Design review of a minibinder against a DUF1488 domain-containing protein

The target was a DUF1488 domain-containing protein from Burkholderiales.

Target sequence: MMAIHFPRRPGVYTINTTVAFPAQLNGFDVICEIAVEAPQDHFGASSASGPNLVAAFEANRAMIEVIAREKLPQRAPAGRCVLESADF

Starting binder sequence: RRRLRELYEKFEYMMSRLAALEEYLKERVGDDEAVEVLIRQLYSIVSRWFFDELQRISAEEARQ

Predicted starting complex, target first:
């Protein structure tokens, strides 16, 4: 069984117009990011400002983490997992 | 702003160097479980460092 955990640390807006959040895969730290279009397309973010994106991310974090859990095994070997609108 | 850009440049550089190292080791050593674990540990160290710094800088900027 693959062990995936999401630490309870606030998401952080990045210069790549994503919200970054941490994950752990089998005890190895991995950075997850969600691209701005996903919150706008699926979670009701009306603007791309950093605070609005982080707020939309935190409000929908449980669902985002479900999708991230599904994608991490394939995307995480390089220490980074980027989610896009198409993943939802 | 400049601090975040510098952080990202360092992160991308380190990840690029790790990716190059990973490819080199796989070419020379092939599939080796111990080598794979060490490579994953290196990626993990860089990833934790990056998020810790990202959060720290973002918190400092929010106070200004």
């Amino acid at each position: 069984m693959m062990a995936i955990h999401f630490p309870r640390r606030p998401g952080v807006y990045t210069i790549n117009t994503t919200v970054a959040f941490p994950a752990q895969l089998n005890g190895f730290d991995v950075i997850c990011e969600i691209a701005v279009e996903a919150p706008q397309d699926h979670f009701g973010a009306s603007s791309a400002s950093g605070p609005n994106l982080v707020a939309a991310f935190e409000a929908n974090r449980a669902m985002i983490e479900v999708i991230a859990r599904e994608k991490l095994p394939q995307r995480a070997p390089a220490g980074r997992c980027v989610l896009e609108s198409a993943d939802f | 702003r400049r601090r975040l850009r510098e952080l990202y440049e360092k992160f991308e550089y380190m990840m690029s160097r790790l990716a190059a190292l990973e490819e080199y080791l796989k070419e020379r050593v092939g599939d080796d479980e111990a080598v794979e674990v060490l490579i994953r540990q290196l990626y993990s160290i860089v990833s934790r460092w990056f998020f810790d710094e990202l959060q720290r800088i973002s918190a400092e900027e929010a106070r200004q």

All structures and changes in binding described here were predicted, not measured.

Candidate 1. R40M replaced Arg40 in the binder's second helix, which lay against target Phe28 and Pro77 and hydrogen-bonded to the Pro77 backbone. In this binder, R40M did not appreciably alter predicted binding, so the starting sequence remained the working design. Methionine kept both packing contacts without the hydrogen bond, suggesting that a long nonpolar side chain could do the arginine's job.

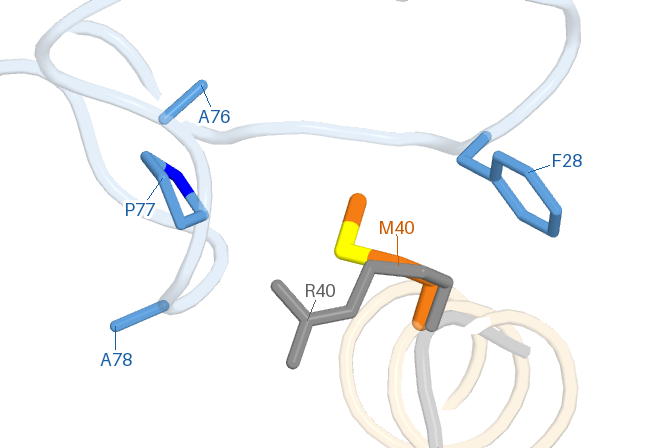
R40M beside target Phe28, Ala76, Pro77 and Ala78, with the old side chain gray, the new one orange and target residues blue. These views use one predicted model apiece and draw its polar contacts as dashes; the text counts only contacts that most of the models share.

Candidate 2. R40H/D52S changed the same arginine together with binder Asp52, which formed a salt bridge with target Arg9. The model said the pair greatly weakened the interface, and it was dropped. The binder could not be placed reliably on the target. Since arginine had proved replaceable at position 40, removing the Asp52 charge was a plausible cause, although histidine may also have fitted poorly.

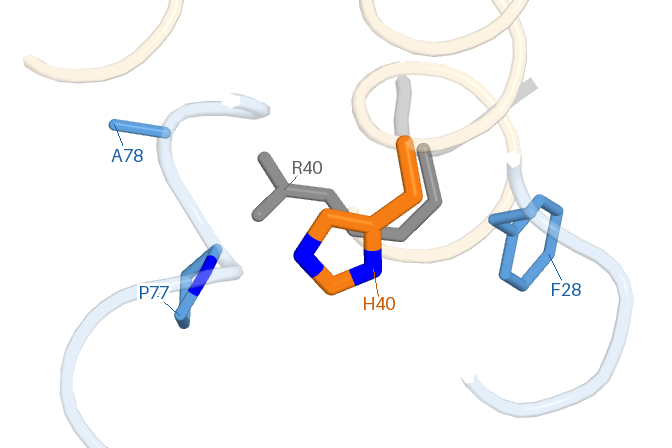
R40H beside target Phe28, Pro77 and Ala78.

Candidate 3. Y43F/F50Y removed a hydroxyl from binder Tyr43, which rested on target Ala78 and Gly79, and added one to binder Phe50, which rested on target Ile31. The takeaway was that predicted binding improved, and both mutations entered the working design. Phe43 stayed on target Gly79, while Tyr50 only grazed target Thr14 and Ile31. That threonine also exchanged its contact with binder Tyr8 for one with Leu54. These small rearrangements did not clearly explain the gain, and neither mutation could be credited alone.

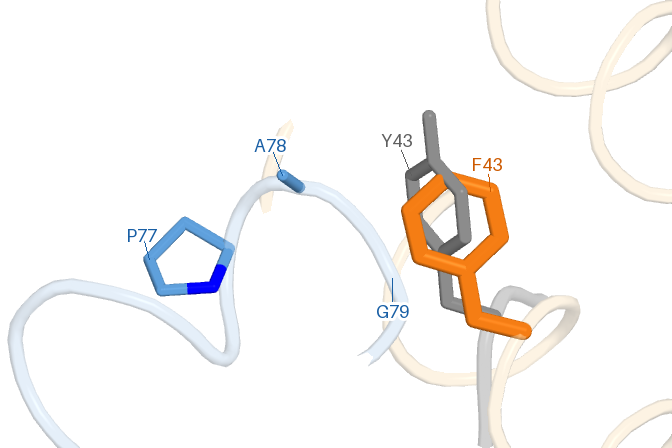
Y43F beside target Pro77, Ala78 and Gly79.

Candidate 4. Y8I/S47Y/L54W/Q55V involved both binder helices. Tyr8 had touched target Ile15 and Asn16, Ser47 target Ile31, and Leu54 target Val12 and Thr14, while Gln55 hydrogen-bonded to target Arg9. Swapped into the working design, the set severely impaired predicted binding and was discarded. No dependable complex emerged. The large rings at positions 47 and 54 may have crowded the target's strands, but their effects could not be separated from the rest.

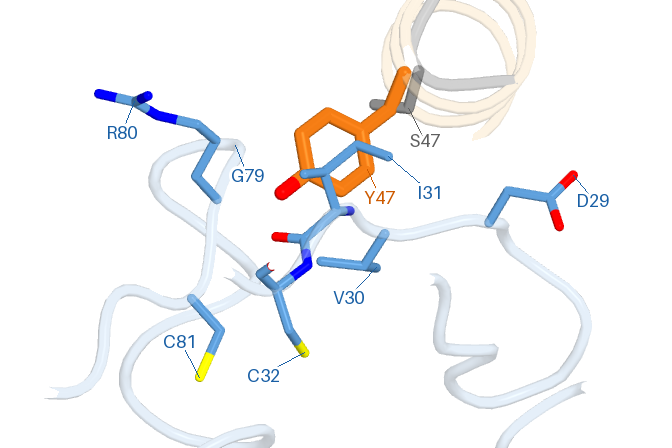
S47Y laid onto the working design's pose, near target Asp29, Val30, Ile31, Gly79 and Arg80.

Candidate 5. R1S/Y8R/R40M/Q55E altered binder Arg1, which brushed target Ile15, and Tyr8, which lay on target Ile15 and Asn16. It also replaced Arg40, on target Phe28 and Pro77, and Gln55, hydrogen-bonded to target Arg9. By prediction, this variant probably bound better, and it became the working design. Arg8 kept the Ile15 contact and formed a salt bridge with target Glu33, despite the like charge of target Arg80 nearby, and Glu55 paired with target Arg9. Ser1 still brushed Ile15 and Met40 held Phe28, while binder Leu4 left target Ile15 and binder Leu54 left target Thr14. The new charge pairs offered a likely explanation, though neither was tested alone.

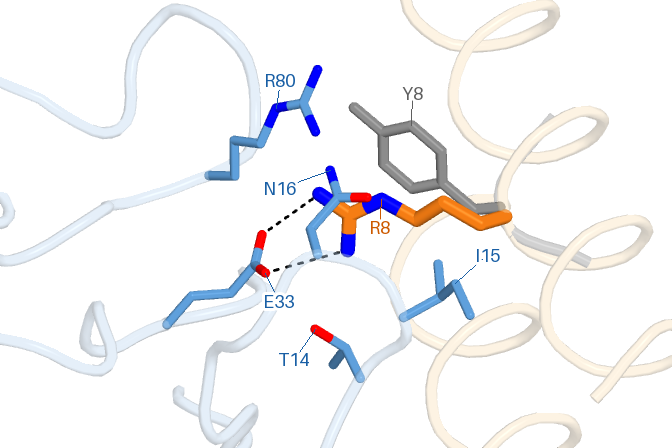
Y8R among target Thr14, Ile15, Asn16, Glu33 and Arg80.

Candidate 6. F43Q/S44Y changed binder Phe43, which covered target Ala78 and Gly79, and Ser44, which sat against target Phe28 and Asp29 and hydrogen-bonded to the Asp29 backbone. In this binder, the pair sharply reduced predicted binding and was not kept. The model found no convincing placement. A serine so near the target backbone probably left little room for tyrosine, and glutamine would have given up aromatic packing.

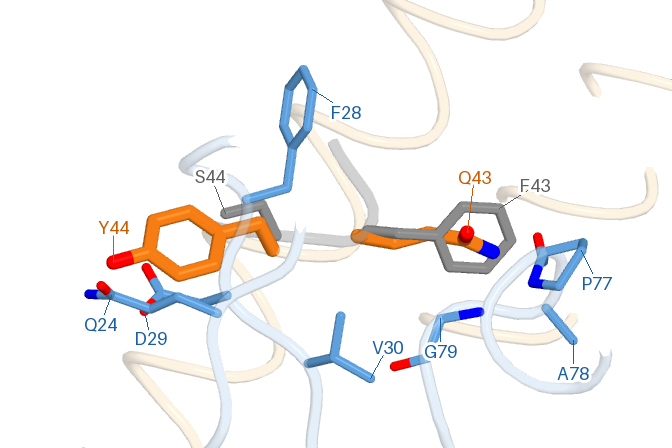
F43Q/S44Y laid onto the working design's pose, near target Phe28, Asp29, Ala78 and Gly79.

Candidate 7. F11V/L54V shrank binder Phe11, in light contact with target Arg80, and Leu54, which rested on target Val12. The model said the interface became much weaker, so the working design stood. Neither valine held a lasting contact, and the binder shifted: its Phe51 lost target Arg9 and Val12, and its Ser47 lost a hydrogen bond to the target's Gly79 backbone. The larger side chains may have helped seat the helices, and valine is also less favorable within a helix.

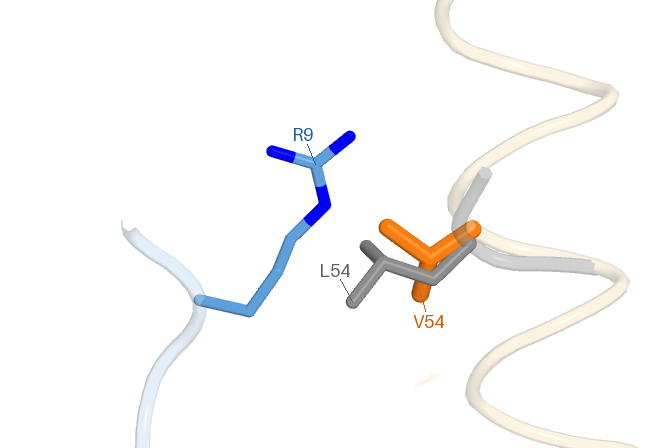
L54V near target Arg9, with the earlier binder laid onto the new pose.

Candidate 8. L54R alone put a positive charge where binder Leu54 met target Val12. The takeaway was that predicted binding deteriorated badly, and leucine stayed. There was no trustworthy structure from which to read new contacts. Arginine probably suited the nonpolar valine poorly, consistent with a need for a well-fitted hydrophobic side chain here.

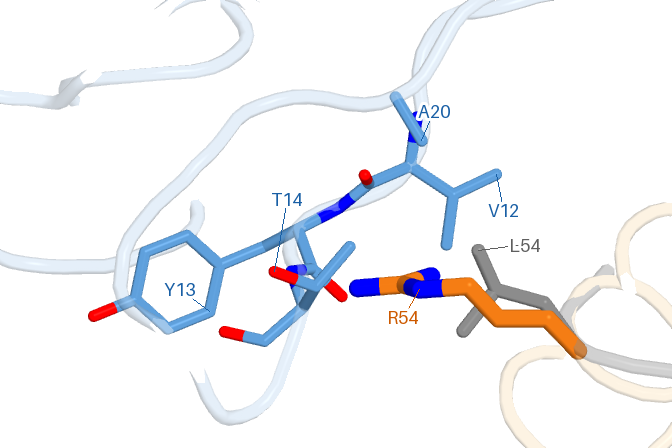
L54R laid onto the working design's pose, near target Val12, Tyr13, Thr14 and Ala20.

Candidate 9. M15I/S44K/D52R/L54Q replaced the binder's Met15 on target Gly79, Ser44 on target Phe28 and Asp29, Asp52 opposite target Arg9, and Leu54 on target Val12. Introduced into the working design, these mutations greatly impaired modelled binding and were rejected. The binder's position was left uncertain. Turning the Asp52 salt bridge into a meeting of arginines was one likely liability, but any of the four could have contributed.

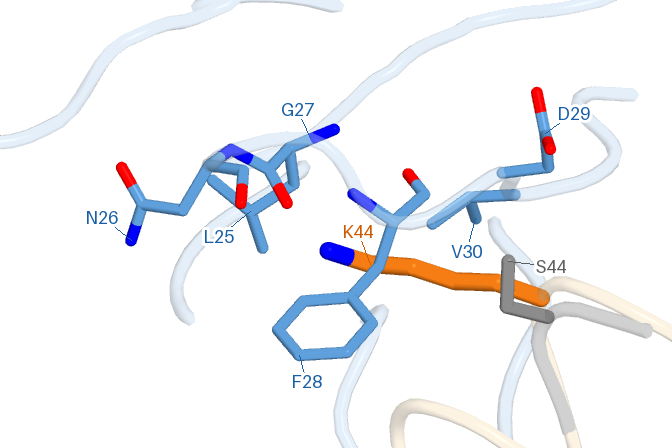
S44K laid onto the working design's pose, near target Gly27, Phe28, Asp29 and Val30.

Candidate 10. Y50F/F51W reverted binder Tyr50, which touched target Ile31, and enlarged Phe51, which nestled among target Arg9, Val12, Ala20, Phe21, Pro22 and Ile31. The variant was predicted to bind far worse and was set aside. Phe50 still touched Ile31, and Trp51 retained every partner except Arg9. The larger ring may have fitted this patch less well, but the modest change in contacts did not fully explain the loss, and the reversion may have shared in it.

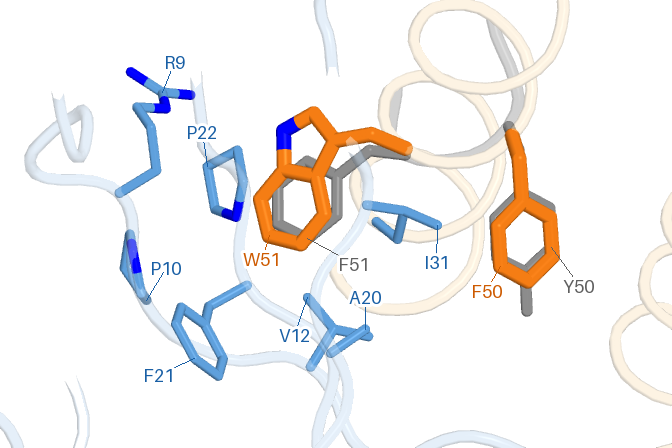
Y50F/F51W among target Arg9, Val12, Ala20, Phe21, Pro22 and Ile31.

Candidate 11. S47M/F51A lengthened binder Ser47, which touched target Ile31 and hydrogen-bonded to the target's Gly79 backbone, and removed the Phe51 ring from its largely nonpolar patch. In this binder, the combination reduced predicted binding steeply and was not adopted. No reliable bound arrangement was found. Alanine could hardly have replaced the ring's broad packing, though crowding by methionine was also possible.

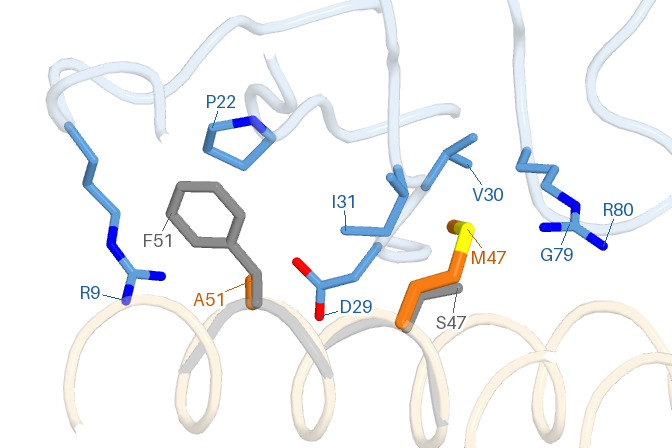
S47M/F51A laid onto the working design's pose, near target Arg9, Pro22, Ile31 and Gly79.

Candidate 12. E12R reversed the charge of Glu12 in the binder's first helix, the salt-bridge partner of target Arg80. According to the model, it weakened the interface drastically, and glutamate was retained. The complex could not be predicted with confidence. The simplest inference was that attraction to Arg80 had become repulsion, in a spot where binder Arg8 already added positive charge.

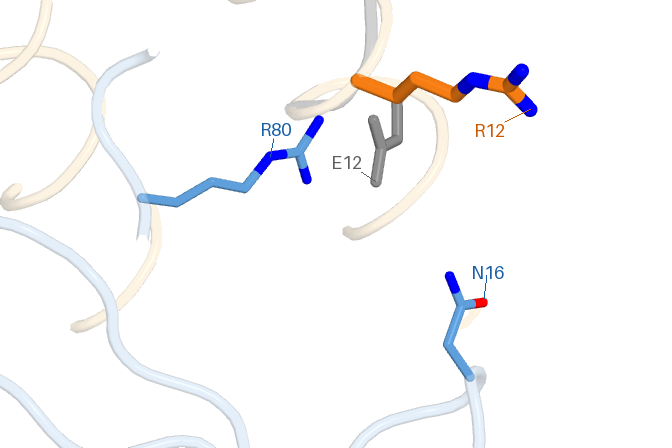
E12R laid onto the working design's pose, near target Asn16 and Arg80.

Candidate 13. R48Q neutralized binder Arg48, which lay along target Asp29 and formed a salt bridge with it. The takeaway was a large deterioration in predicted binding, so arginine stayed. The model again settled on no credible placement. Glutamine can donate hydrogen bonds but is shorter and uncharged, which suggested that Asp29 called for arginine's charge, its reach, or both.

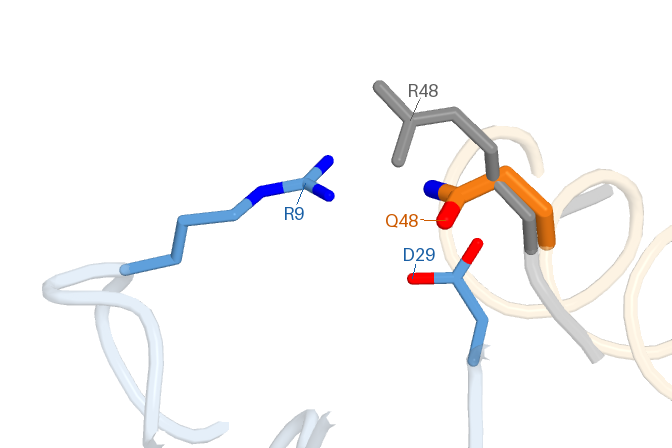
R48Q laid onto the working design's pose, near target Arg9 and Asp29.

Candidate 14. R8K/S44K replaced binder Arg8, which touched target Ile15 and paired with target Glu33, and Ser44, which sat against target Phe28 and Asp29. Swapped into the working design, the two lysines strongly impaired predicted binding and were dropped. Their contacts could not be established. Since R8K preserved the charge, suspicion fell more on S44K: every candidate that enlarged Ser44 had fared badly, although always alongside other mutations.

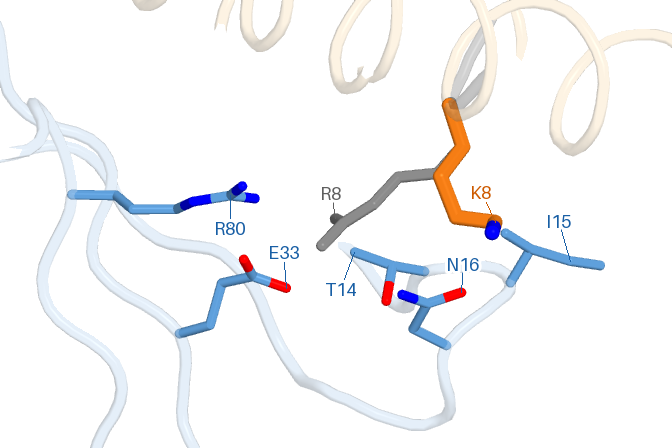
R8K laid onto the working design's pose, near target Ile15, Asn16, Glu33 and Arg80.

Candidate 15. R5E/F51D put acids in place of binder Arg5, which only skimmed target Ile15, and Phe51, in the patch around target Val12, Pro22 and Ile31. The variant probably bound far worse, judging by the prediction, and was discarded. It yielded no well-defined complex. Burying aspartate among nonpolar residues would likely have cost more than nearby target Arg9 could repay, though R5E was not ruled out.

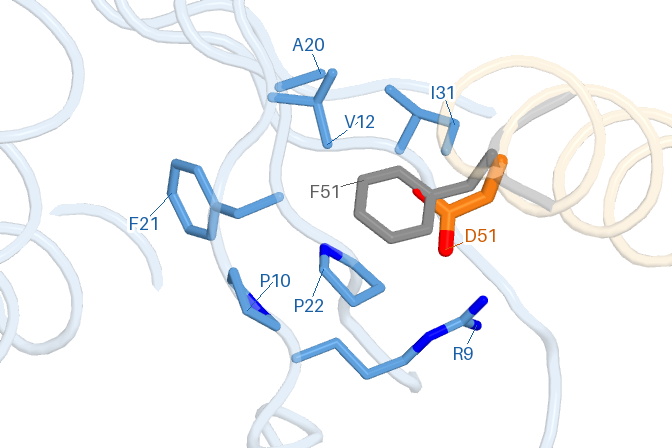
F51D laid onto the working design's pose, among target Arg9, Val12, Ala20, Phe21, Pro22 and Ile31.

Candidate 16. R8E/E22R/S47Q/F51Y changed the binder's Arg8, paired with target Glu33; Glu22, grazing target Pro77; Ser47, on target Ile31 and Gly79; and Phe51, in its nonpolar patch. In this binder, the set reduced predicted binding and was not carried forward. Glu8 paired with target Arg80 and hydrogen-bonded to target Asn16, while Arg22 grazed target Ala78. Hydrogen bonds also formed from Gln47 to the target backbone at Ile31 and Pro77, from Tyr51 to that at Pro10, and from binder Tyr50 to target Arg80. However, binder Met15 and Phe43 both came off target Gly79. The added polar bonds may not have repaid the lost packing and the cost of shedding water.

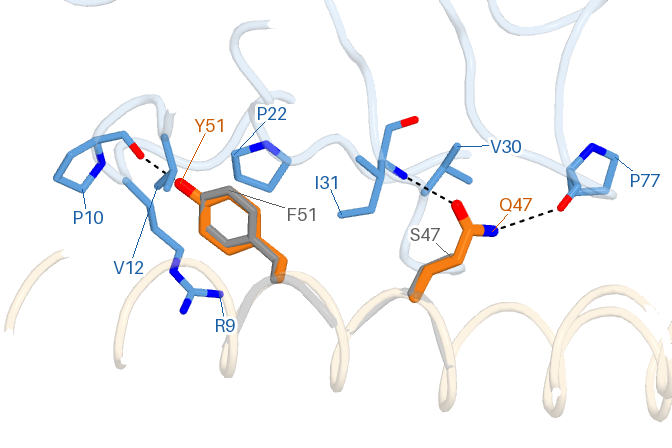
S47Q/F51Y among target Arg9, Pro10, Val30, Ile31 and Pro77.

Candidate 17. F11I replaced binder Phe11, whose ring made only slight contact with target Arg80. The model said it weakened the interface, and phenylalanine stayed. Ile11 had no persistent target partner. Binder Ser47 lost its hydrogen bond to target Gly79 but met target Asp29, and binder Leu54 reached target Thr14. These mixed changes explained little, but together with F11V/L54V the result hinted that the ring supported the interface better than a smaller, beta-branched side chain.

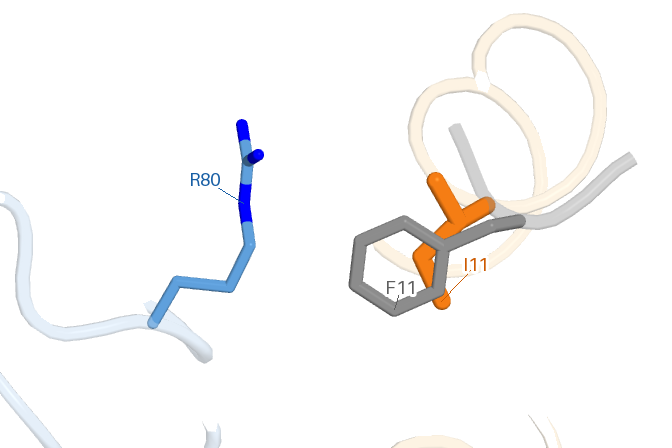
F11I beside target Arg80.

Candidate 18. Q41K/E55Q changed binder Gln41, which leaned on target Phe28, and Glu55, which formed a salt bridge with target Arg9. The variant was predicted to bind about equally well, leaving the working design unchanged. Lys41 still leaned on Phe28 and Gln55 hydrogen-bonded to Arg9, while binder Phe43 lost target Ala78 and binder Ser47 lost its bond to target Gly79. Both mutated positions appeared tolerant of similar side chains, unless opposing effects had cancelled.

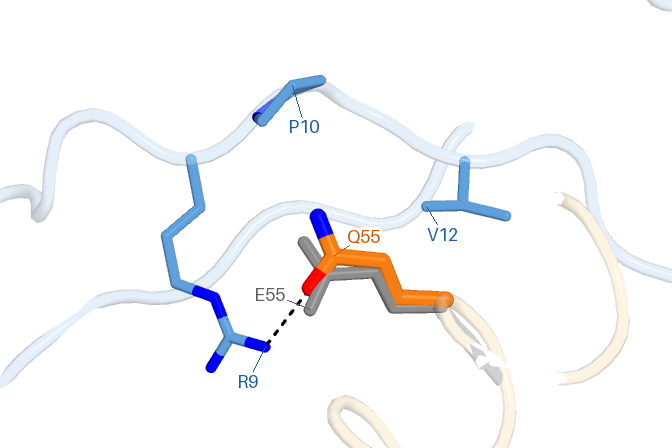
E55Q beside target Arg9, Pro10 and Val12.

Candidate 19. D32K reversed the charge of Asp32, a residue in the binder's second helix with no regular target partner. The takeaway was that predicted binding improved, and D32K joined the working design. Lys32 also stayed clear of the target. Elsewhere, binder Met40 gained contact with target Ala76, and binder Ser47 lost its hydrogen bond to target Gly79. The contacts did not directly explain the gain, which may have reflected overall charge or a subtle adjustment of the helix.

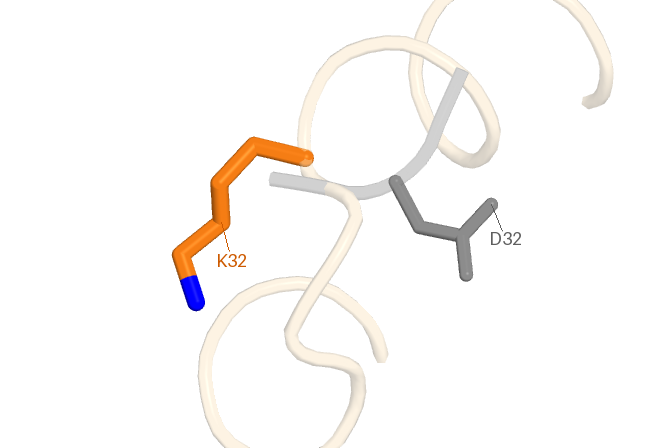
D32K, with no target residue close enough to be drawn.

The best design was candidate 19, which carried R1S/Y8R/D32K/R40M/Y43F/F50Y/Q55E. It was predicted to bind far better than the starting binder, with a confidently modelled interface.

Final binder sequence: SRRLRELREKFEYMMSRLAALEEYLKERVGDKEAVEVLIMQLFSIVSRWYFDELERISAEEARQ

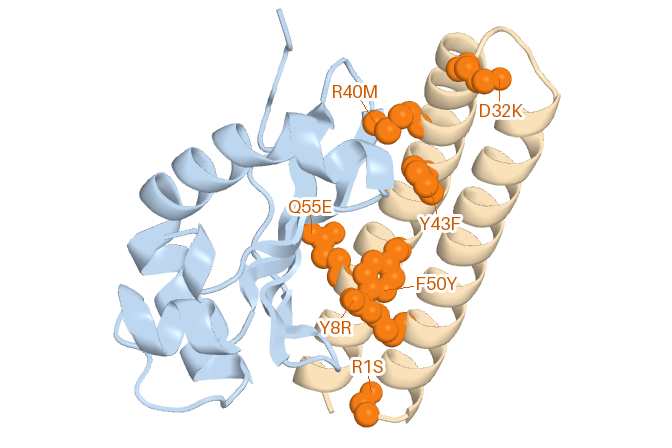
The final complex, with the target pale blue, the binder pale orange and side chains that differ from the start as orange spheres.

The predictions favored a binder that placed Phe51 in the patch formed by target Arg9, Val12, Ala20, Phe21, Pro22 and Ile31, flanked by binder Leu54 on target Val12 and Tyr50 on target Ile31. Every candidate that replaced Phe51 or Leu54 lost ground, although only L54R was tested alone. The best design also covered target Ala78 and Gly79 with binder Phe43 and Met15, and kept small serines at binder positions 44 and 47, close against the target strand from Phe28 to Ile31.

Around that packing, the predictions favored complementary charges. The clearest cases, each supported by a single mutation, were binder Glu12 opposite target Arg80 and binder Arg48 opposite target Asp29. Binder Asp52 facing target Arg9 and binder Arg8 facing target Glu33 had support only from combined mutations. Binder position 11, beside target Arg80, preferred phenylalanine to isoleucine, and position 32 preferred lysine to aspartate without touching the target. There appeared to be more freedom at binder positions 40 (methionine or arginine), 41 (glutamine or lysine) and 55 (glutamate or glutamine).

The predictions argued against removing or reversing the binder's charges at positions 12, 48 and probably 52, placing charge at 51 or 54, and enlarging the serines at 44 and 47. They also gave no reason to trade packing for hydrogen bonds: a candidate rich in new ones fared worse, and the best design did without the bond from binder Ser47 to target Gly79.